# Fitting a nanobody to a TetR family regulator

How can a binder cover a surface that mixes charged side chains, aromatic rings and exposed backbone? Polar groups give up water when buried and need new partners, while nonpolar groups need a close fit. That is the problem this site on a TetR family transcriptional regulator poses for a nanobody.

Target sequence: MSGLRERKKAKTRAAIQEHALRLFRDQGYAETTVQEIAAAAEVSPATFFRYFPTKEDTIVFDRLDPLMIELFRGQPAGLHPTEALRAAIRQSLDVLSEDEWALESQRQRLVMSVPELRARMLDQLYSGIDLLAELAAERTGRSADDFAVRAWAGAVVGVVMATYQFLALDAPLAEYLKTMDQAFDELAKLSLEPHAT

Starting nanobody: QVQLVESGGGLVQPGGSLRLSCAASGFTFRTHYFNWYRQVPGQGLEWVTSISHYGGAEYADSVKGRFTVSRDNPKSTVSLQMNSLKPEDTGVYYCMAPRYAGYDEEHWGQGTQVTVSS

In silico complex, binder last:
């Protein structure tokens, strides 16, 4: 892997995303075109699509990337799906540079601060339930339509959403990972047994 | 080994239709996004359309309303339905999987020729 080539690609991706987010904030998501983003970032539309398949992908959180999925599938077979997912997420985030993580933090802040962008991010997370159910089904031998599998997938999305809402602006990666672990730990503690008062 | 193989090109009259197919192998298909590019005679490489892993699509202005990109994750296939074809759509069409987080290189097919002529 070439360090110089990776740094140039990371800078180009970051520049496209930074200008996209600025334009979305200043003139609105619907009013901003890929051509405007590409022009602001001093790249062609063809170059834009080498980094982002759609305009939405500059703003939506896509944690379920190919690396995370392969890492999830590679976890020890006896590991519970929740713990396999935690490990996969940590390992997938270890490949991010400081610049890539800083851009991710800025993206999360903008998405959560603008209602129409937040709605699109939430739609993406909702769509991710099917993917998570498929991954858990593969791991457990259950059907992806099994209610326990789907309930687990929904709970994971809830944990991801809670992590987004709790994350401080410009939080470093270590703080993000700590917050995510806390959210999964709190989920594991939940008991709805009646209180004796 | 990663491979992208385009098919479905050919000769068609103006106003006609073609359906291009891109068969992908050697990587996890459902988590990747894909582009179609075309090489038009006398011009550079032009972006045509993109499809995300969730099925979201974008189109160049010159093809909006006429072209539809789709994906079939179980069959590891991306398709491009091209309707109301014009002579200016003539070119070699390439399927491309862009570089994505954790992958080092983009991947290109060898292309399929589309000729729109009277």
């Amino acid at each position: 892997m070439s360090g110089l080539r990776e740094r140039k690609k990371a800078k180009t991706r970051a520049a496209i995303q930074e200008h996209a987010l600025r334009l979305f904030r200043d003139q609105g998501y619907a009013e901003t075109t890929v051509q405007e983003i590409a022009a602001a970032a001093e790249v062609s539309p063809a170059t834009f699509f080498r980094y982002f398949p759609t305009k939405e992908d500059t703003i939506v959180f896509d944690r379920l990337d190919p690396l995370m999925i392969e890492l999830f599938r590679g976890q020890p077979a006896g590991l519970h799906p929740t713990e396999a997912l935690r490990a996969a997420i940590r390992q997938s985030l270890d490949v991010l540079s400081e610049d890539e993580w800083a851009l991710e933090s800025q993206r999360q802040r903008l998405v959560m601060s603008v209602p129409e962008l937040r709605a699109r991010m939430l739609d993406q997370l909702y769509s991710g339930i099917d993917l998570l159910a498929e991954l858990a089904a593969e791991r457990t031998g259950r059907s992806a339509d099994d209610f326990a599998v789907r309930a687990w997938a929904g709970a994971v999305v809830g944990v991801v959403m809670a992590t987004y809402q709790f994350l401080a602006l410009d939080a470093p990666l270590a703080e993000y990972l700590k917050t995510m672990d806390q959210a999964f730990d709190e989920l594991a503690k939940l008991s709805l047994e009646p209180h004796a008062t | 080994q990663v491979q992208l193989v385009e098919s479905g090109g050919g000769l068609v009259q103006p106003g006609g239709s073609l359906r291009l197919s891109c068969a992908a192998s050697g990587f996890t298909f459902r988590t990747h996004y894909f582009n179609w590019y075309r090489q038009v005679p006398g011009q550079g490489l032009e972006w045509v359309t993109s499809i995300s892993h969730y099925g979201g699509a974008e189109y160049a202005d010159s093809v909006k309303g006429r072209f539809t990109v789709s994906r079939d994750n179980p069959k590891s296939t991306v398709s491009l339905q091209m309707n109301s074809l014009k002579p200016e759509d003539t070119g070699v069409y390439y399927c491309m999987a862009p570089r994505y987080a954790g992958y080092d290189e983009e991947h290109w097919g060898q292309g399929t020729q589309v000729t729109v002529s009277s």

Every structure and outcome here is a computer prediction, not a laboratory measurement. Numbering runs sequentially along each chain instead of following an antibody scheme. Each variant is made from, and compared with, the best design so far, called the working design. Replacements are always in the nanobody.

## Across the three binding loops

The first variant combines N35Y and D104V. In CDR1, Asn35 hydrogen-bonds to the backbone of target Phe49, and in CDR3, the backbone of Asp104 bonds to target Lys9. The variant has lower predicted affinity than the starting design, which stays in place. No reliable pose emerges. Tyrosine may be too large for the asparagine's place, but either replacement could be responsible.

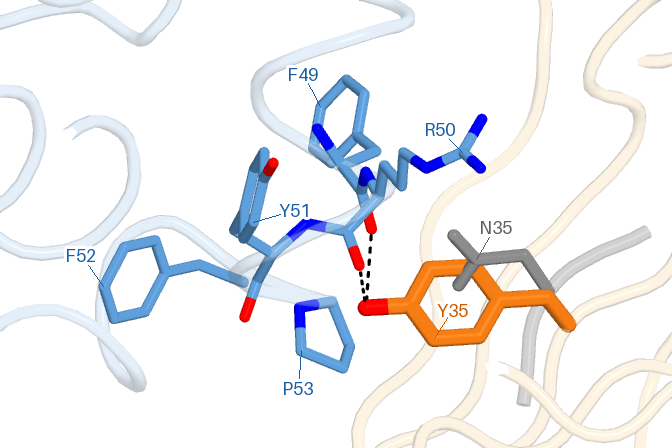
N35Y near target Phe49 through Pro53, with the old side chain gray, the new one orange and target residues blue. Only one of the repeated predictions is pictured each time, with dashes for its possible hydrogen bonds; some don't hold up in repeat predictions, and the text doesn't count them.

Next come I51L and Y103H. Ile51 in CDR2 grazes target Pro53, and Tyr103 in CDR3 grazes target Pro66, Leu67 and Glu70. Against the working design, this pair likely loses on predicted binding. Its placement is uncertain, and such light contacts do not explain the loss.

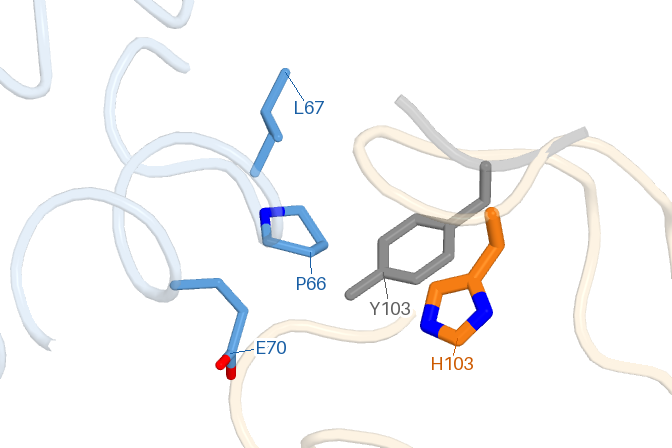
Y103H laid onto the earlier design's pose, beside target Pro66, Leu67 and Glu70.

T31L and A57T also change lightly engaged residues: Thr31 in CDR1 brushes target Ile69, and Ala57 in CDR2 brushes target Thr54. The pair is expected to improve binding, and both enter the working design. Leu31 packs against target Asp130 and Leu131, while Thr57 still only brushes target Thr54. Nanobody Thr28 gains a hydrogen bond to target Glu134, and Tyr33 gains bonds to the backbone of target Phe49 and Arg50 while losing packing on target Tyr51. Leucine's larger nonpolar surface is a plausible cause, though neither replacement is tested alone.

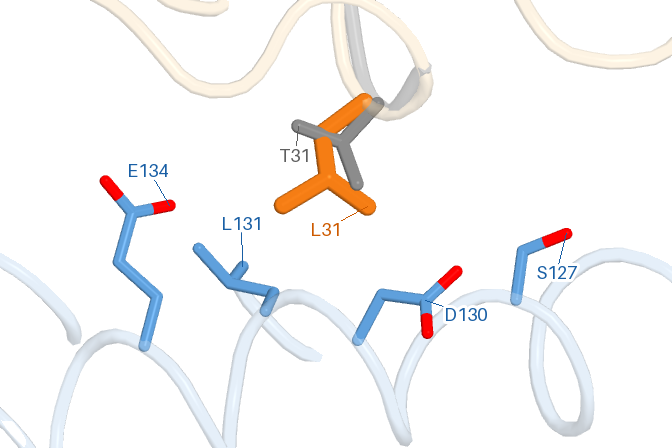
T31L with the old binder laid onto the new pose, near target Ser127, Asp130, Leu131 and Glu134.

## CDR3 and CDR2 side chains

E106D shortens a CDR3 residue that forms a salt bridge with target Arg50. Predicted binding strength is far lower than for the working design, and the variant has no dependable pose. Aspartate keeps the charge but is one methylene shorter, so reach probably matters here.

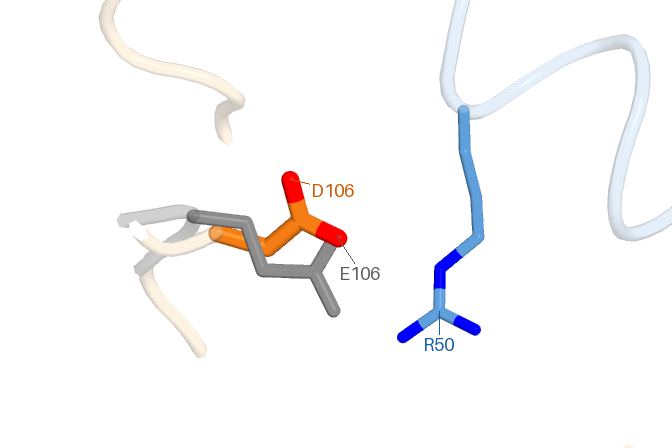
E106D laid onto the earlier design's pose, beside target Arg50.

Y103F removes the hydroxyl from Tyr103, which at this stage has no lasting contact with the target. The model suggests that this leaves affinity lower than before. Phe103 makes no lasting contact either, while nanobody Tyr33 loses its backbone bonds to target Phe49 and Phe52 and its packing on the latter. Any effect seems indirect, and the local contacts do not explain it.

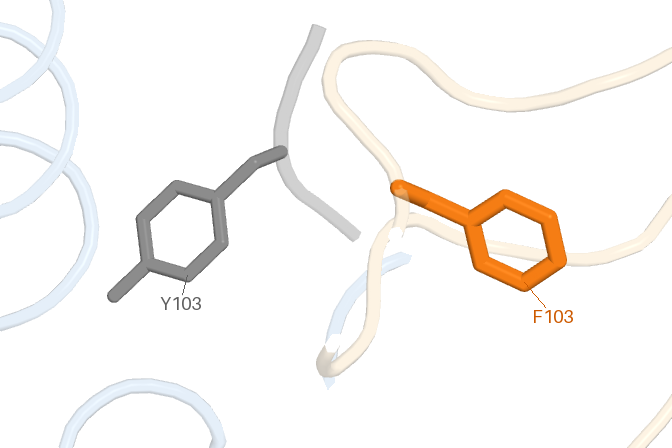
Y103F with the old binder laid onto the new pose and no target residue close enough to draw.

E58V replaces a CDR2 glutamate that rests against target Phe49 and Thr54. When it is modeled, the complex is strongly destabilized, with no trustworthy pose. Short, branched valine probably cannot reproduce glutamate's reach or the hydrogen bond it made to the backbone of target Lys55 in the starting design.

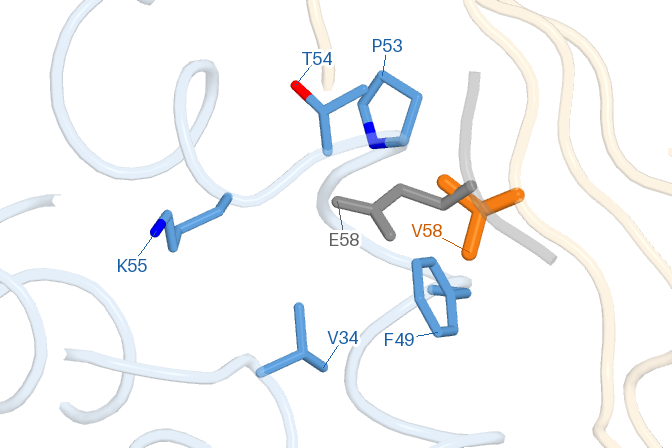
E58V near target Val34, Phe49, Pro53, Thr54 and Lys55.

D104P alters a CDR3 aspartate that now only skims target Glu6. This variant has far lower predicted affinity, and its position on the target is unresolved. Proline restricts the backbone and removes its amide hydrogen, so the cost may lie in loop shape.

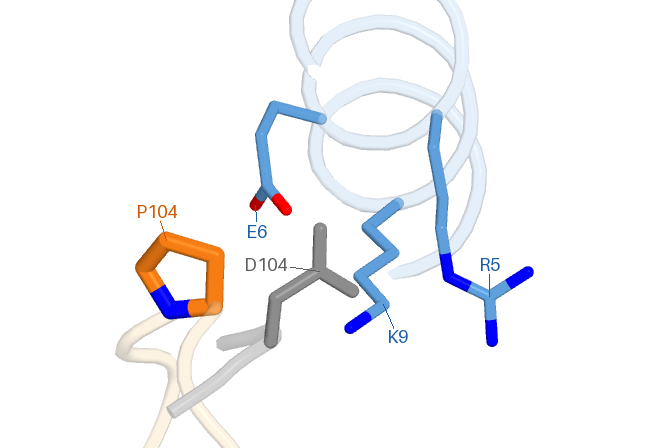
D104P near target Arg5, Glu6 and Lys9.

Y54I exchanges a CDR2 tyrosine that lies against target Arg120. Compared with the working design, it likely loses on predicted binding, and no convincing pose is found. A flat ring with a hydroxyl may suit this polar patch better than a branched hydrocarbon does.

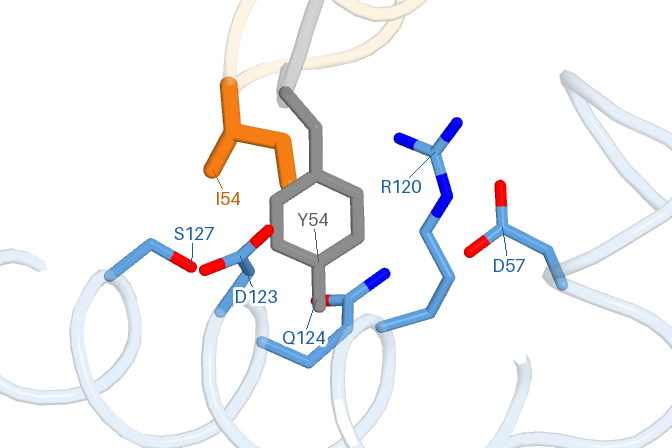
Y54I near target Asp57, Arg120, Asp123, Gln124 and Ser127.

I51V trims a methyl group from Ile51, still only in glancing contact with target Pro53. It is expected to improve binding and is carried forward. Val51 has no persistent target contact, so the interface offers no direct explanation. The smaller residue may help CDR2 settle within the nanobody.

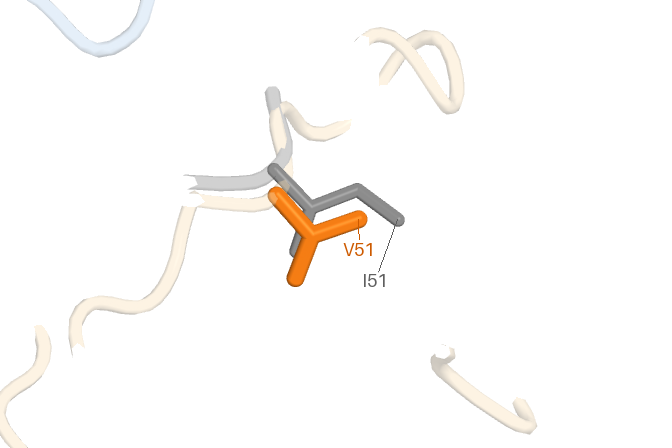
I51V, with no target residue close enough to draw.

## Facing target Arg50 and Tyr51

Y33R and A101I are made together. Tyr33 in CDR1 hydrogen-bonds along the target backbone from Phe49 to Phe52 and packs on target Phe52 and Pro53. Ala101 in CDR3 lightly touches target Asp65, Pro66 and Ile69. Predicted binding strength falls far below that of the working design, and no clear pose remains. Losing the well-connected tyrosine is a likely cause, though the bulkier isoleucine could contribute.

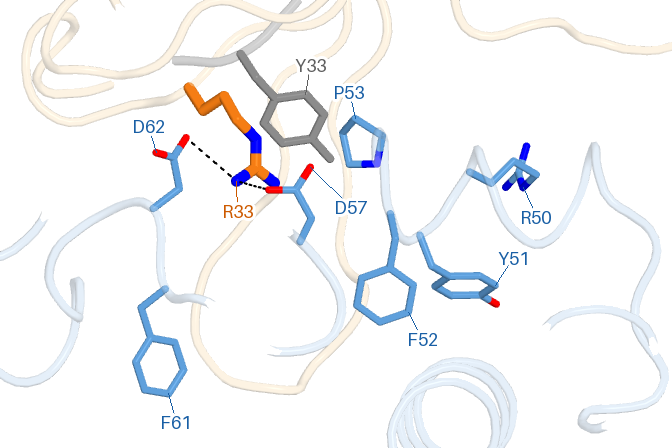
Y33R near target Arg50 through Pro53, Asp57, Phe61 and Asp62.

P98R replaces a CDR3 proline in marginal contact with target Arg50. The model suggests that affinity ends up far higher than before, and Arg98 joins the working design. It hydrogen-bonds to the backbone of target Arg50 and packs against target Tyr51. Nanobody Tyr33 and Glu106 gain packing on target Arg50, as Leu31 does on target Glu134, although Tyr33 gives up its bonds to target Phe49 and Phe52 and its packing on the latter. The new contacts apparently outweigh having two positive charges close together, perhaps helped by the negative charge of nanobody Glu106.

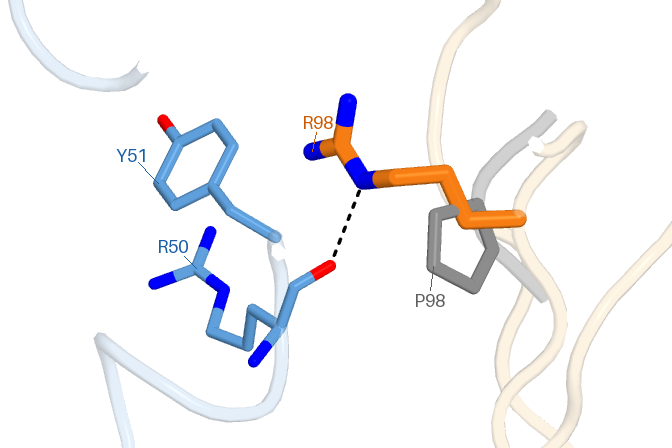
P98R beside target Arg50 and Tyr51.

## The CDR3 edge and the CDR1 contact

Y103P removes a ring that now lies against target Glu6, Ala10, Pro66 and Glu70. When it is modeled, the stability of the complex is about unchanged, and the working design keeps tyrosine. Pro103 just reaches target Arg73, and nanobody Asp104 sits near the like charge of target Glu6. Packing of nanobody Tyr33 on target Tyr51, and of Glu106 on target Arg50, is lost. The ring's contacts seem to contribute little.

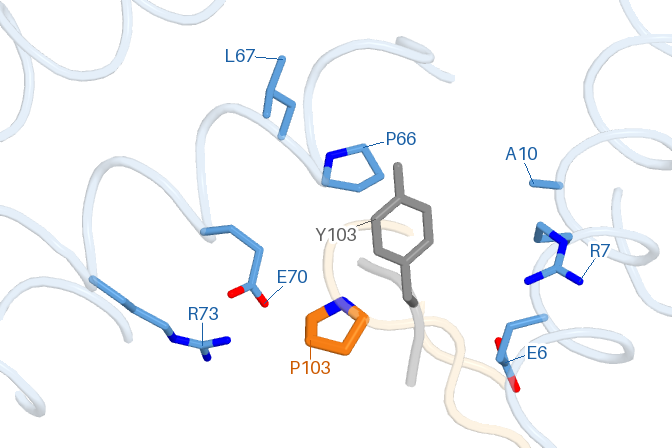
Y103P near target Glu6, Arg7, Ala10, Pro66, Leu67, Glu70 and Arg73.

Y103K puts a positive charge in place of the same ring. This variant has similar predicted affinity and is not kept. Lys103 finds no stable partner despite the nearby target glutamates. The same Tyr33 and Glu106 packing disappears, while nanobody Asp104 gains a salt bridge with target Arg13, which may compensate.

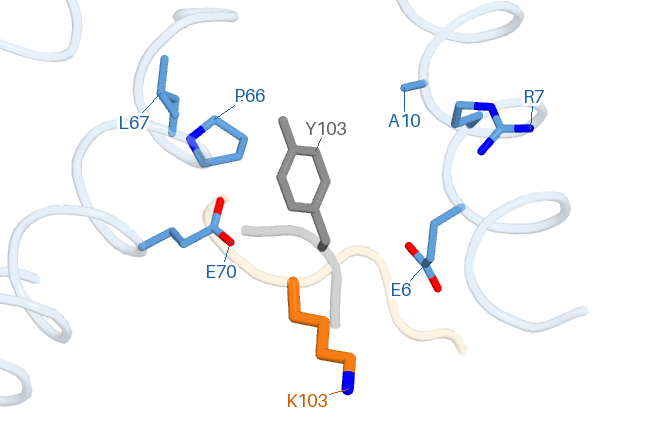
Y103K near target Glu6, Arg7, Ala10, Pro66, Leu67 and Glu70.

Y33E changes Tyr33 alone, which now bonds to the backbone of target Arg50 and Tyr51 and packs against both, as well as target Pro53 and Phe61. Against the working design, it likely loses heavily on predicted binding. Glu33 retains only the packing on target Pro53 and approaches the negative charge of target Asp57. Nanobody Tyr37 and His53 also lose contacts, and new hydrogen bonds from Tyr54, Arg98 and Tyr100 do not appear to compensate. Together with the earlier arginine variant, this suggests that the position needs tyrosine's ring and hydroxyl more than a charge.

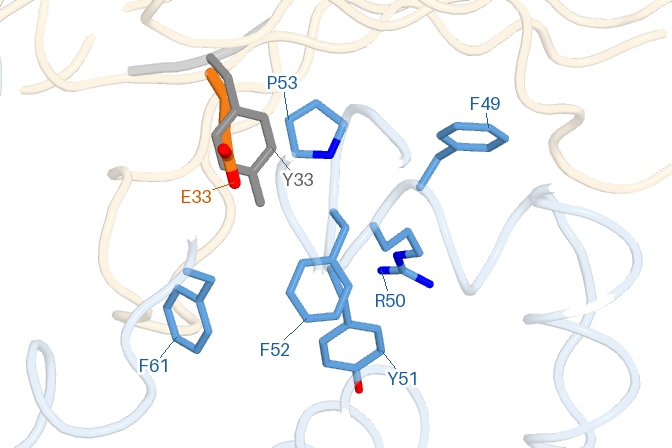
Y33E near target Phe49 through Pro53 and Phe61.

D104Q neutralizes Asp104, currently in faint contact with target Arg73. It is expected to leave binding about as is, so aspartate stays. Gln104 grazes target Arg13, and nanobody Tyr103 loses its packing on target Ala10. The charge seems dispensable, consistent with a backbone explanation for the earlier proline result.

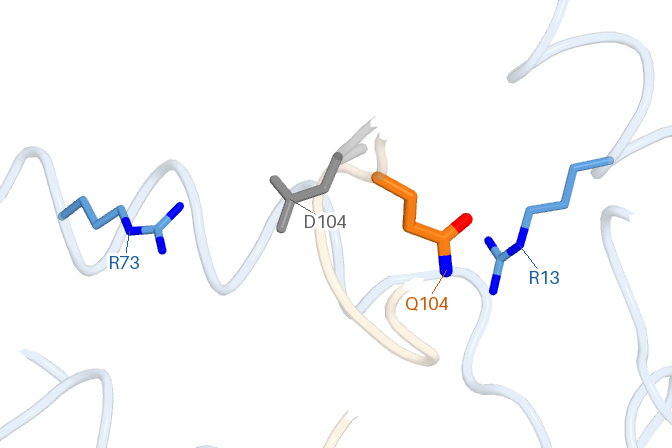
D104Q near target Arg13 and Arg73.

## What the target asks of a binder

The best design carries T31L, I51V, A57T and P98R. It is predicted to bind far better than the starting nanobody, with a confidently modeled interface.

Final nanobody: QVQLVESGGGLVQPGGSLRLSCAASGFTFRLHYFNWYRQVPGQGLEWVTSVSHYGGTEYADSVKGRFTVSRDNPKSTVSLQMNSLKPEDTGVYYCMARRYAGYDEEHWGQGTQVTVSS

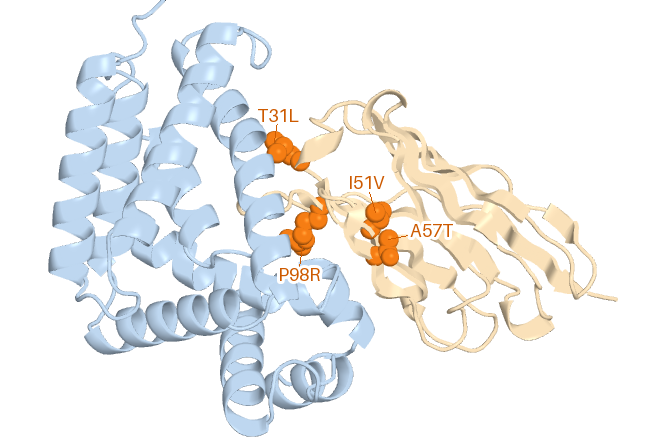
The whole final complex, with the target pale blue, the binder pale orange and side chains that differ from the start as orange spheres.

The predictions favor a binder centered on target Phe49 through Pro53, with hydrogen bonds to the exposed backbone and packing against the side chains. On the nanobody, that means tyrosine at 33, arginine at 98 and full-length glutamates at 58 and 106. Asn35, Tyr37 and Trp47 support this patch, though none is tested alone. Around it, the predictions favor tyrosine at 54 near target Arg120, valine at 51, and leucine at 31 against target Leu131, whose benefit is seen only alongside Thr57.

They disfavor a charged residue at 33, shorter side chains at 58 or 106, isoleucine at 54 and proline at 104. Position 104 accepts glutamine and 103 accepts proline or lysine without predicted gain, yet phenylalanine at 103 fares worse in an earlier design. Even a conservative replacement has to be judged in its setting.